# Tuning an antibody Fv against fungal succinate dehydrogenase assembly factor 2

The target, mitochondrial succinate dehydrogenase assembly factor 2: MTDPTLSNPNYLPDFAIPRRVSRPNEPLEQKRSRLVWQSRKRGILETDLLLSTYIQQALPTMEDAQLQEYDSLLDENDWDIYYWCTGAKEAPERIKDMSIFDGLVEHCKNKRNW

The starting Fv, numbered sequentially along each chain: VH: QVQLQQSGAELVKPGASVKLSCKASGYTFTNSNVYWVKQRPGQGLEWIGEIRTFDGYINFNEKFKSKATLTVDKSSSTAYMQLSSLTSEDSAVYYCTRDQAIDYWGQGTLVTVSA VL: DIQMTQSPASLSVSVGETVTITCRASENINNDLAWYQQKQGKSPQLLVYAPLVLADGVPSRFSGSGSGTQYSLKINSLQSEDFGSYYCQHEDHTQITFGGGTKLEIK

Computed backbone of the complex, before any changes:
Amino acid sequence: MTDPTLSNPNYLPDFAIPRRVSRPNEPLEQKRSRLVWQSRKRGILETDLLLSTYIQQALPTMEDAQLQEYDSLLDENDWDIYYWCTGAKEAPERIKDMSIFDGLVEHCKNKRNW
Amino acid sequence: QVQLQQSGAELVKPGASVKLSCKASGYTFTNSNVYWVKQRPGQGLEWIGEIRTFDGYINFNEKFKSKATLTVDKSSSTAYMQLSSLTSEDSAVYYCTRDQAIDYWGQGTLVTVSA
Amino acid sequence: DIQMTQSPASLSVSVGETVTITCRASENINNDLAWYQQKQGKSPQLLVYAPLVLADGVPSRFSGSGSGTQYSLKINSLQSEDFGSYYCQHEDHTQITFGGGTKLEIK
């Protein structure tokens, strides 16, 4: 797995992400299943492992607000997620303000978790 | 909206090479990987490999590693697959899709290898 | 490598019947399974993912179920537009595997 900062010197952490389909009134069980599935469908292995292992241990205790925060996090660029959660890059305020952020960072500190 | 437009059908001789294209539109090309699928006539779907559009990193089905070469051109939002040393076993429809694309497959490109 | 065994390989049924297609994985795939529909001459289209979630626009007569190594796609009250081939799909971290497919034919 190549480091994107080495492979693409023009890397832009705030890529325009295509707007996804709105899911108003999505049933909670369906949302939980979708978030687990999306956690495994990342474009780089490190983010795949990080998110899939995080959601496996965190999901049972997530409240609706935390599920919404996580849903929003999954729309971010995979390299950004990886660098923010591992501490290699400082996350923007919109990410640091998420109530799940500290738990996600703590999960990533121990490579045995993921 | 999101589209993956593939190049037209190819009729080629055994031993030749062919280069298929897959042009993306309606999304930021570098946010999703492109993967390729083979379907022989009357047969099922077979994954060939994927290319990370951001930096060109490739993940192959080992079966196709010596058959296919995957590339991207970020400036044109186009992925390419070159198939080499063609045989009748390579006659198939080839699809491109993006790795996070639940509903977005290209229309397929028919490759026919005929003496 | 994970093997995906899909059954039946083909099925001849009438409009209005209920159909169940199954997909068995050689090891636990942790609900990382999707179902695709392919009509004659068309690209595959996603039908069900996260094995129970319907893709946008998919009619409620379709449903997915299963866990672990056993997964099913059910079509209640089959319609004429439902004929075609169906594939299950699994992706581990870097590899994608399709089932062998099920051809659904009009009786």
């Amino acid at each position: 797995m190549t480091d994107p900062t080495l492979s693409n010197p023009n890397y832009l952490p705030d890529f325009a992400i295509p707007r996804r389909v709105s899911r108003p009134n999505e049933p909670l069980e369906q949302k939980r299943s979708r978030l687990v599935w999306q956690s495994r469908k990342r474009g780089i292995l490190e983010t795949d492992l990080l998110l899939s292992t995080y959601i496996q241990q965190a999901l049972p205790t997530m409240e609706d607000a935390q599920l919404q925060e996580y849903d929003s996090l999954l729309d971010e660029n995979d390299w950004d997620i990886y660098y923010w959660c591992t501490g290699a890059k400082e996350a923007p305020e919109r990410i640091k303000d998420m109530s799940i952020f500290d738990g996600l960072v703590e999960h990533c500190k121990n490579k045995r978790n993921w | 909206q999101v589209q993956l437009q593939q190049s037209g059908a190819e009729l080629v001789k055994p031993g030749a090479s062919v280069k298929l294209s897959c042009k993306a539109s309606g999304y930021t090309f570098t946010n999703s990987n492109v993967y390729w699928v083979k379907q022989r006539p009357g047969q099922g779907l077979e994954w060939i490999g994927e290319i990370r559009t951001f930096d060109g990193y490739i993940n192959f089905n080992e079966k196709f590693k010596s058959k296919a070469t995957l590339t991207v051109d970020k400036s044109s939002s186009t992925a390419y697959m070159q198939l080499s040393s063609l045989t009748s076993e390579d006659s198939a429809v080839y699809y491109c899709t993006r790795d996070q694309a639940i509903d977005y497959w290209g229309q397929g490109t028919l490759v026919t290898v005929s003496a | 490598d994970i093997q995906m065994t899909q059954s039946p390989a083909s099925l001849s049924v009438s409009v209005g019947e209920t159909v169940t297609i199954t997909c068995r994985a050689s090891e636990n795939i942790n609900n990382d399974l999707a179902w695709y529909q392919q009509k004659q001459g068309k690209s595959p289209q996603l039908l069900v993912y996260a094995p129970l979630v319907l893709a946008d626009g998919v009619p409620s007569r379709f449903s997915g179920s299963g866990s672990g190594t056993q997964y099913s796609l059910k079509i209640n009250s089959l319609q004429s537009e439902d004929f075609g081939s169906y594939y299950c799909q699994h992706e581990d971290h870097t590899q994608i595997t399709f089932g062998g497919g099920t051809k659904l034919e009009i009786k």

All structures and binding effects here come from computation rather than experiment.

## 1. Heavy-chain Y57R

With Y57R in CDR-H2, predicted affinity is essentially unchanged. The starting design has no reliable docking position, and the new arginine finds no lasting partner on the target. The starting design remains the incumbent.

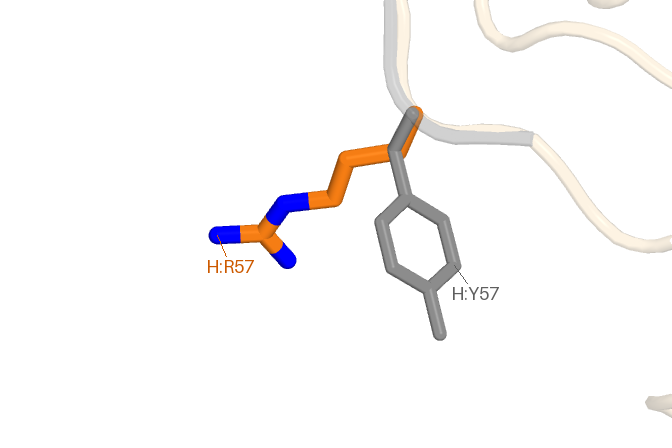
Heavy-chain Y57R, with the old binder laid onto the new pose, the old side chain gray and the new one orange; target residues, blue in these close-ups, are too distant to appear. Throughout, dashed lines are the polar contacts of just the one model drawn; the description keeps to bonds found in a majority of the models.

## 2. Light-chain D32M

D32M in CDR-L1 is predicted to boost binding. The Fv now settles into a defined pose, with light-chain Met32 against Trp37 and Arg40 on a target helix. A flexible, nonpolar side chain probably suits the indole ring and the arginine's aliphatic stem better than a short carboxylate does. This variant becomes the incumbent.

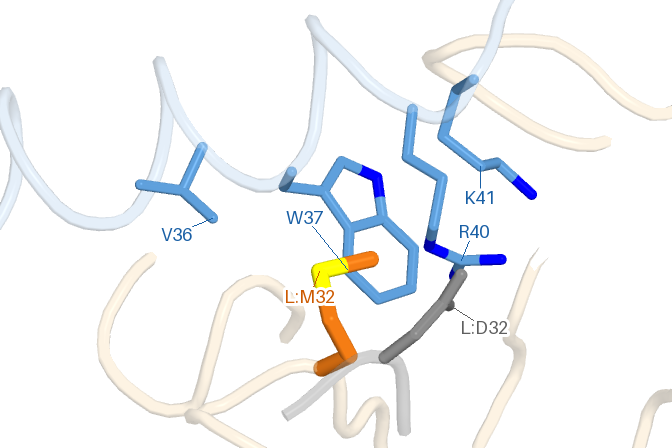
Light-chain D32M beside target Val36, Trp37, Arg40 and Lys41.

## 3. Heavy-chain N31R

N31R in CDR-H1 comes out behind in the prediction. The asparagine only grazes the target's loops, whereas arginine rests against target Pro13 and Asn77. However, the pose moves, and CDR-H3 loses backbone hydrogen bonds to target Trp37 and Lys41. The longer side chain may fit only by displacing the Fv.

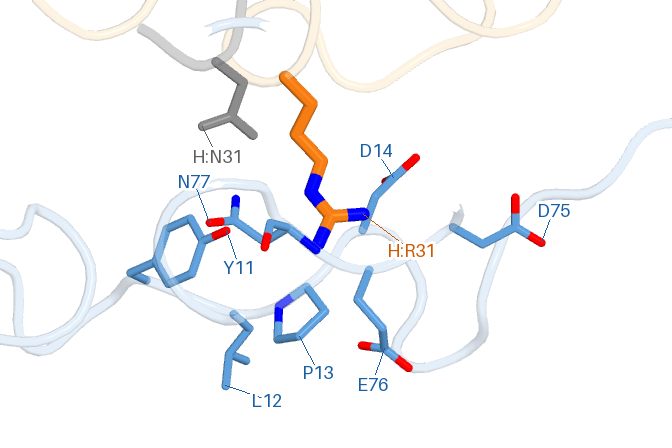
Heavy-chain N31R near target Leu12, Pro13, Asp14 and Asn77.

## 4. Light-chain H93L

The modelled interface deteriorates with H93L in CDR-L3. Leucine keeps the histidine's contact with target Leu49 and adds one with Asp48, while heavy-chain Ala101 leaves target Gln38. The contacts give no clear explanation, though a purely nonpolar group may be a poor neighbor for the aspartate.

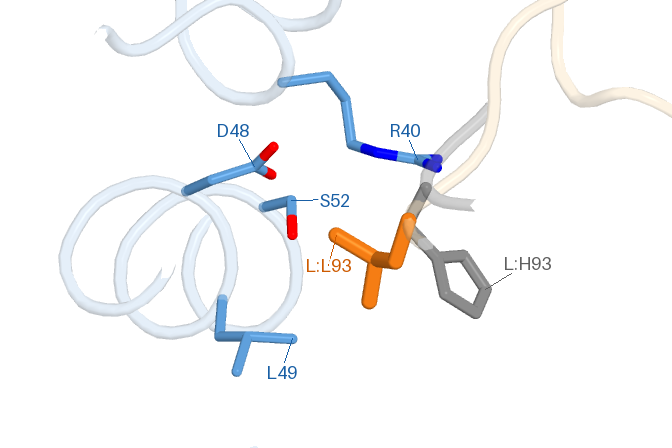
Light-chain H93L with target Arg40, Asp48, Leu49 and Ser52.

## 5. Light-chain E91D

Predicted affinity decreases with E91D, also in CDR-L3. Both acids form a salt bridge with target Lys41, and the variant gains another between heavy-chain Arg52 and target Glu46. Yet CDR-H3 loses its backbone bonds to target Trp37 and Lys41 and its packing on Gln38. Reaching the lysine with one methylene fewer may pull the neighboring loop out of place.

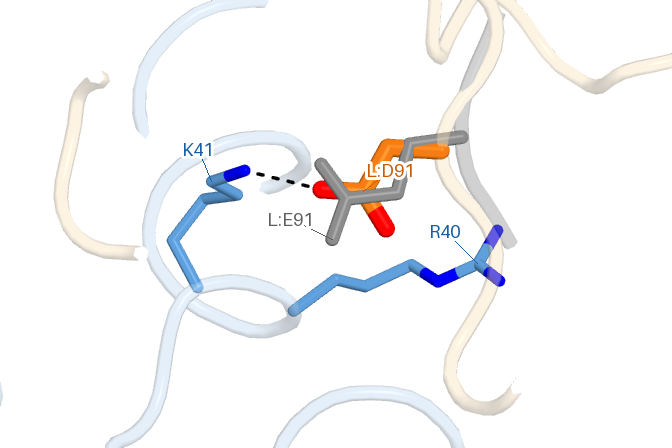
Light-chain E91D beside target Arg40 and Lys41.

## 6. Light-chain E91D and H93L

Combining E91D and H93L also makes the modelled interaction weaker. Light-chain Asp91 still pairs with target Lys41, and Leu93 again lies against target Asp48 and Leu49. The pose shifts, bringing light-chain Tyr49 onto target Ile17, but the same CDR-H3 contacts disappear. Neither change rescues the other, and D32M is still the only one retained.

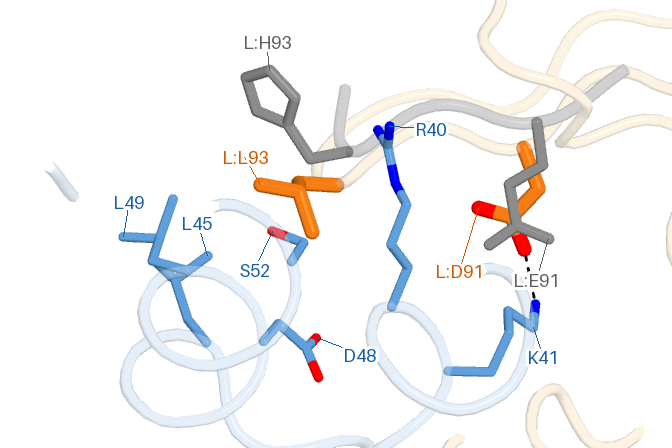
Light-chain E91D and H93L with target Arg40, Lys41, Asp48 and Leu49.

## 7. Light-chain A50R

A50R in CDR-L2 is predicted to diminish binding sharply. The alanine sits against Ser33 and Trp37 on the target helix, and with arginine there the Fv has no dependable pose. A long, charged side chain is probably hard to accommodate so close to a helix that already carries Arg34 and Arg40.

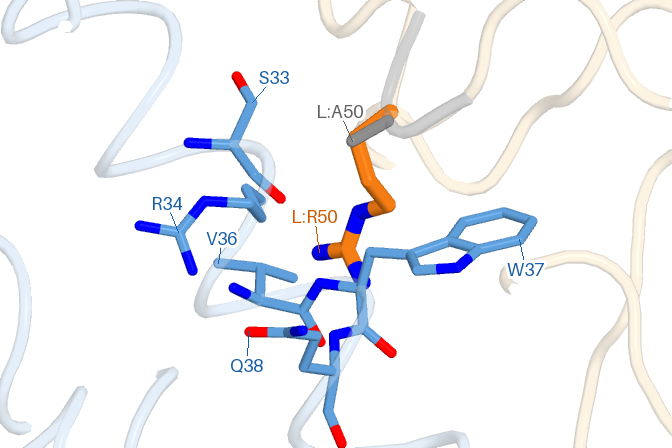
Light-chain A50R, laid onto the earlier design's pose, with target Ser33, Arg34, Val36 and Trp37.

## 8. Heavy-chain N33F and light-chain V53E

The variant pairing N33F in CDR-H1 with V53E in CDR-L2 falls far behind in the prediction. In the incumbent, heavy-chain Asn33 just brushes target Arg42 and Gly43, and light-chain Val53 nestles against target Gln30 and Arg34. The variant cannot be placed with confidence. Added bulk at the loop or lost nonpolar packing on the helix could be responsible, but the pair does not separate them.

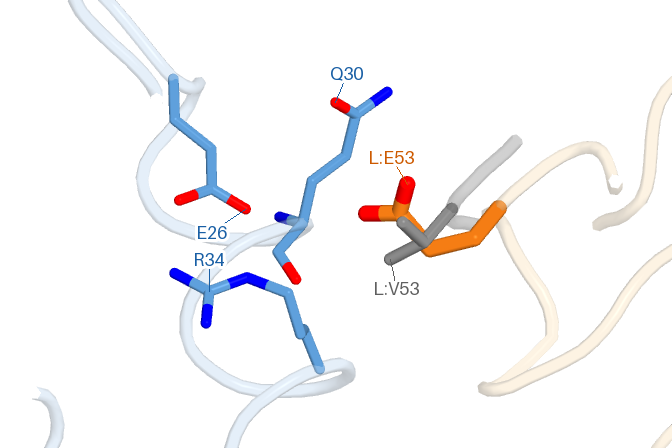
Light-chain V53E near target Glu26, Gln30 and Arg34.

## 9. Heavy-chain N33W

With N33W alone, the modelled interaction gets weaker. Tryptophan hydrogen-bonds to the backbone of target Arg42, which asparagine hardly reaches, but the Fv shifts. Heavy-chain Glu50 gains a salt bridge to target Lys41 as Asp99 loses its own, and the CDR-H3 backbone bonds break. The large ring seems to need more room than this site offers.

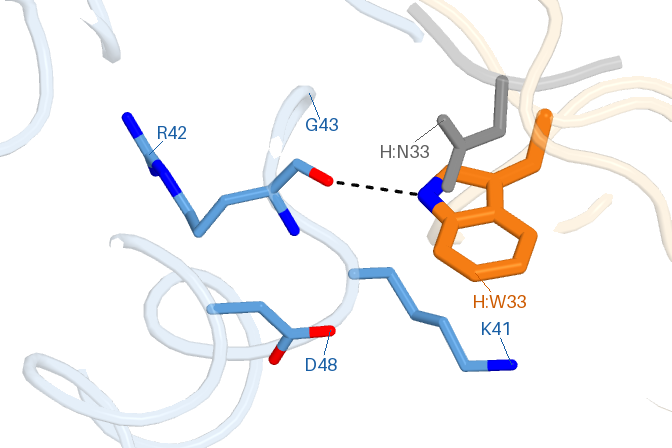
Heavy-chain N33W with target Lys41, Arg42, Gly43 and Asp48.

## 10. Heavy-chain D55Q

Predicted affinity increases greatly with D55Q in CDR-H2. Aspartate has no stable partner, whereas glutamine hydrogen-bonds to target Glu46. Removing a negative charge near that glutamate plausibly lets this side of the Fv close in. Heavy-chain Asn31 now bonds to target Trp79, and heavy-chain Arg52 to the backbone of target Arg42, although it also approaches the like-charged Arg40.

The CDR-H3 backbone bonds to target Trp37 and Lys41 vanish here too, so their loss alone cannot explain the earlier setbacks. This variant becomes the incumbent.

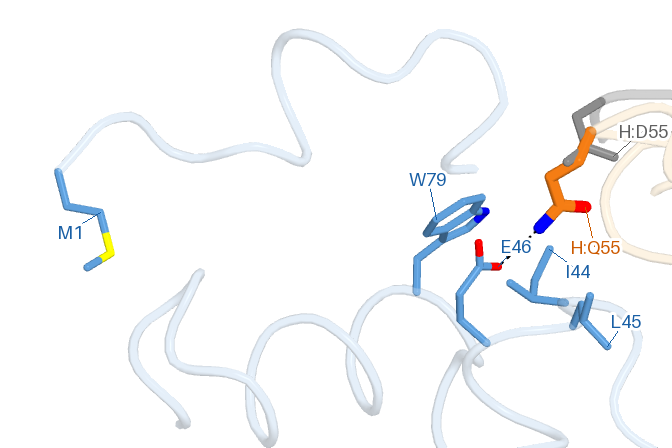
Heavy-chain D55Q beside target Ile44, Leu45, Glu46 and Trp79.

## 11. Heavy-chain Q55V and D99Q

The modelled interface improves when Q55V is joined by D99Q in CDR-H3. Heavy-chain Val55 gives up the hydrogen bond and only skims target Glu46, while Gln99 holds target Lys41 by a hydrogen bond in place of a salt bridge. Heavy-chain Thr28 trades a bond to target Pro13 for one to Asp14, and heavy-chain Arg52 and Gln100 gain packing on target Asp48 and Arg42, respectively.

Neither change can be credited alone. Still, the bond to Glu46 is evidently dispensable, suggesting that removing the charge is what counts at position 55. Both changes are carried forward in the new incumbent.

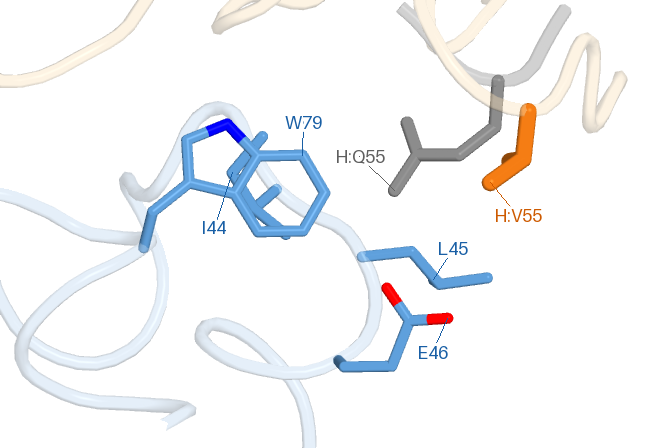
Heavy-chain Q55V with target Ile44, Leu45, Glu46 and Trp79.

## 12. Light-chain A50M

A50M leaves predicted binding about level. Methionine keeps the contacts with target Ser33 and Trp37 and extends to Val36. Light-chain Asp56 gains a salt bridge to target Arg23, but light-chain Tyr49 loses its bond to that arginine and Met32 leaves target Arg40. Since methionine is tolerated, size alone seems unlikely to explain the arginine result here. The incumbent keeps its alanine.

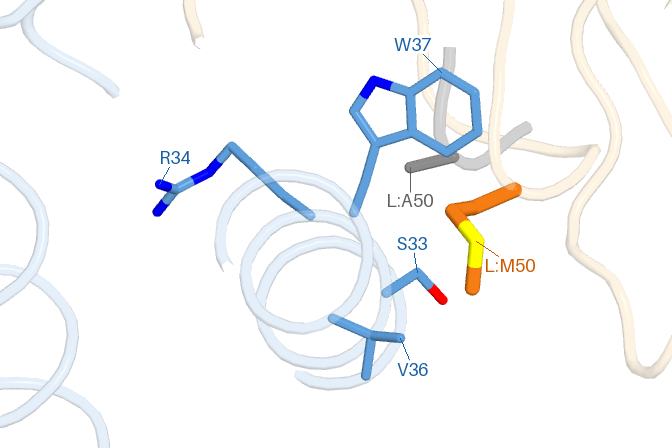
Light-chain A50M against target Ser33, Arg34, Val36 and Trp37.

## 13. Heavy-chain N31S

N31S makes no appreciable difference to predicted affinity. Like asparagine, serine hydrogen-bonds to target Trp79 and to the target backbone, though at Asn10 instead of Leu12. It also packs against the tryptophan. Either small polar residue appears to serve, and asparagine stays.

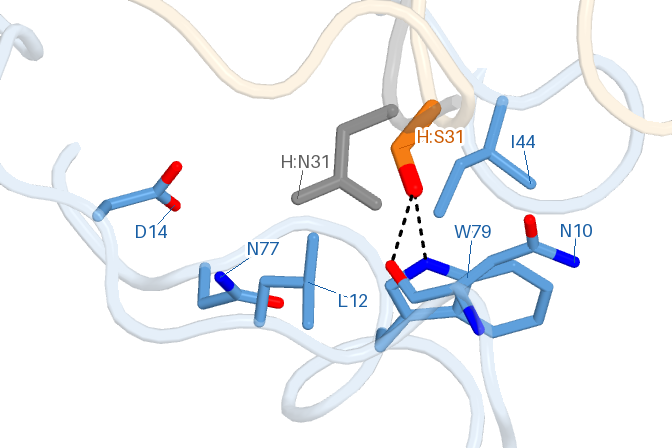
Heavy-chain N31S near target Asn10, Leu12 and Trp79.

## 14. Light-chain H93Q

H93Q is predicted to diminish binding. In this incumbent, the histidine lies against target Arg40, Asp48 and Leu49 and hydrogen-bonds to Asp48. Glutamine retains only the Arg40 contact, and light-chain Tyr49 loses its bond to target Arg23. Taken with the leucine result, this suggests that the site favors a compact ring offering both a packing surface and polarity.

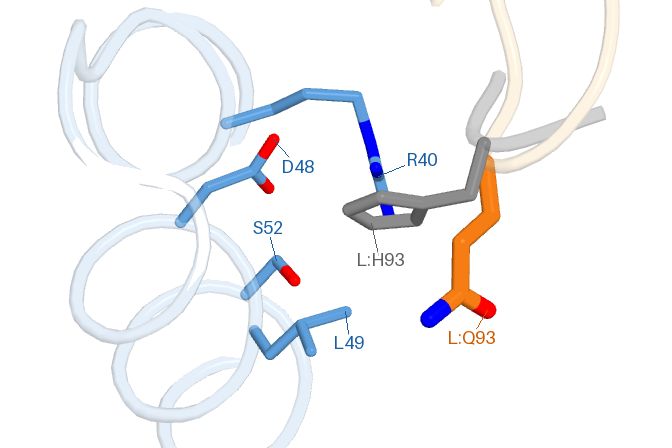
Light-chain H93Q with target Arg40, Asp48, Leu49 and Ser52.

## 15. Light-chain Y49W and H93K

Together, the framework change Y49W and H93K come out behind in the prediction. Tryptophan spreads across target Arg34, Trp37 and Gln38 but lacks the tyrosine's hydrogen bond to Arg23. Lysine keeps the Arg40 contact and bonds to the backbone of target Trp114, abandoning Asp48 and Leu49. Light-chain Glu91 also loses a salt bridge to target Arg40. The result fits a preference for histidine, although either change could be at fault.

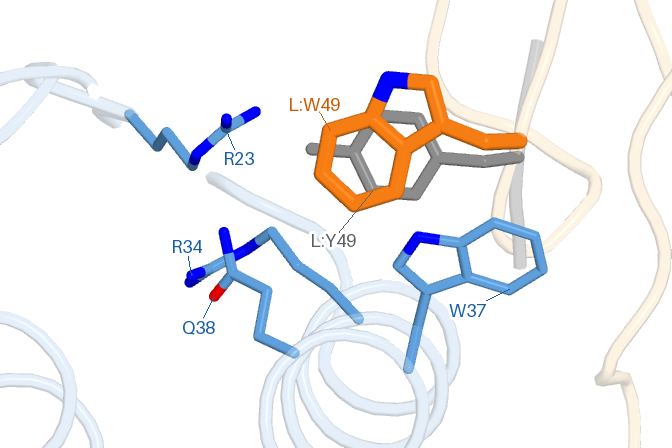
Light-chain Y49W beside target Arg23, Arg34, Trp37 and Gln38.

## 16. Heavy-chain R52I and Y57L

Predicted affinity decreases steeply with R52I and Y57L in CDR-H2. In the incumbent, heavy-chain Arg52 bonds to the backbone of target Arg42 and Gly43 and forms a salt bridge with Asp48, and both it and Tyr57 rest on target Leu45. The variant has no credible pose. Isoleucine cannot supply those polar interactions, a likely cause, though losing the tyrosine ring may contribute.

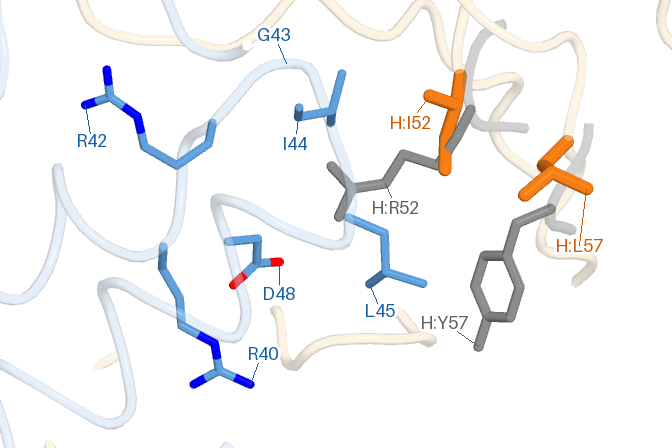
Heavy-chain R52I and Y57L with target Arg42, Gly43, Leu45 and Asp48.

## 17. Heavy-chain N33E and light-chain L33Y

With N33E in CDR-H1 and L33Y in CDR-L1, the modelled interface deteriorates markedly. Before and after, the heavy-chain position only grazes target Arg42 and Gly43, and the light-chain position Trp37. These faint contacts do not explain the drop. The larger side chains may disturb neighboring loops, since light-chain Glu91 loses its salt bridge to target Arg40 and heavy-chain Thr28 its backbone bond to target Asp14.

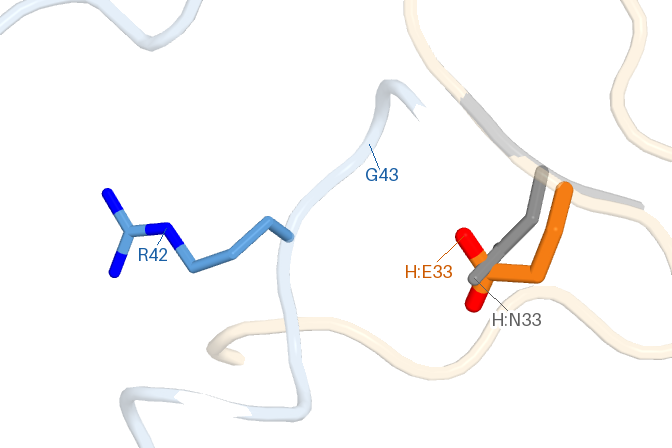
Heavy-chain N33E near target Arg42 and Gly43.

## 18. Heavy-chain R52S and F54M

R52S with F54M, both in CDR-H2, makes the modelled interaction much weaker. Serine keeps none of the arginine's contacts, while methionine stays on target Trp79 but exchanges Asn10 for Thr5. The pose shifts, loosening CDR-H1 from target Asn10 and Asp14. Both variants lacking heavy-chain Arg52 fare badly, which points to it as an anchor, though neither isolates it.

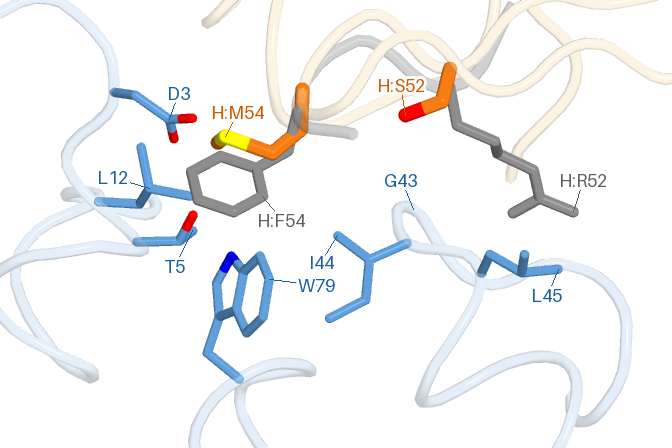
Heavy-chain R52S and F54M with target Thr5, Gly43, Leu45 and Trp79.

## The final design

The best design is variant 11, carrying light-chain D32M and heavy-chain D55V (by way of glutamine) and D99Q. It comes out far ahead of the start in the prediction, with a confidently modelled interface.

Its sequence: VH: QVQLQQSGAELVKPGASVKLSCKASGYTFTNSNVYWVKQRPGQGLEWIGEIRTFVGYINFNEKFKSKATLTVDKSSSTAYMQLSSLTSEDSAVYYCTRQQAIDYWGQGTLVTVSA VL: DIQMTQSPASLSVSVGETVTITCRASENINNMLAWYQQKQGKSPQLLVYAPLVLADGVPSRFSGSGSGTQYSLKINSLQSEDFGSYYCQHEDHTQITFGGGTKLEIK

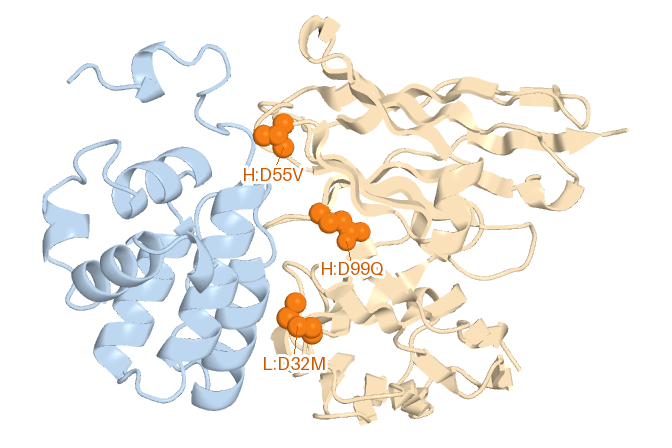
The whole final complex, with the target pale blue, the binder pale orange and side chains that differ from the start as orange spheres.

## What this target wants

On the target helix around Trp37, the predictions favor uncharged packing from light-chain Met32, Tyr49 and Val53, with alanine or methionine at light-chain 50. Target Arg40 and Lys41 are met by light-chain Glu91, where glutamate does better than aspartate, while neutral heavy-chain Gln99 suffices as another partner for the lysine.

From target Arg42 to Leu49, the modelled interface relies on heavy-chain Arg52 for backbone bonds and a salt bridge, heavy-chain Tyr57 for packing on Leu45, and light-chain His93 for combined packing and hydrogen bonding. Near target Glu46, a neutral heavy-chain 55 is favored. Target Trp79 and the N-terminal loop are served by a small polar heavy-chain 31, supported by heavy-chain Thr28, Thr30 and Phe54.

The predictions argue against aspartate at light-chain 32 or heavy-chain 55, arginine at light-chain 50 or heavy-chain 31, enlarging heavy-chain Asn33, and replacing heavy-chain Arg52 or light-chain His93. All the retained changes remove an aspartate, yet light-chain Glu91 keeps its salt bridges, so charge is best judged site by site.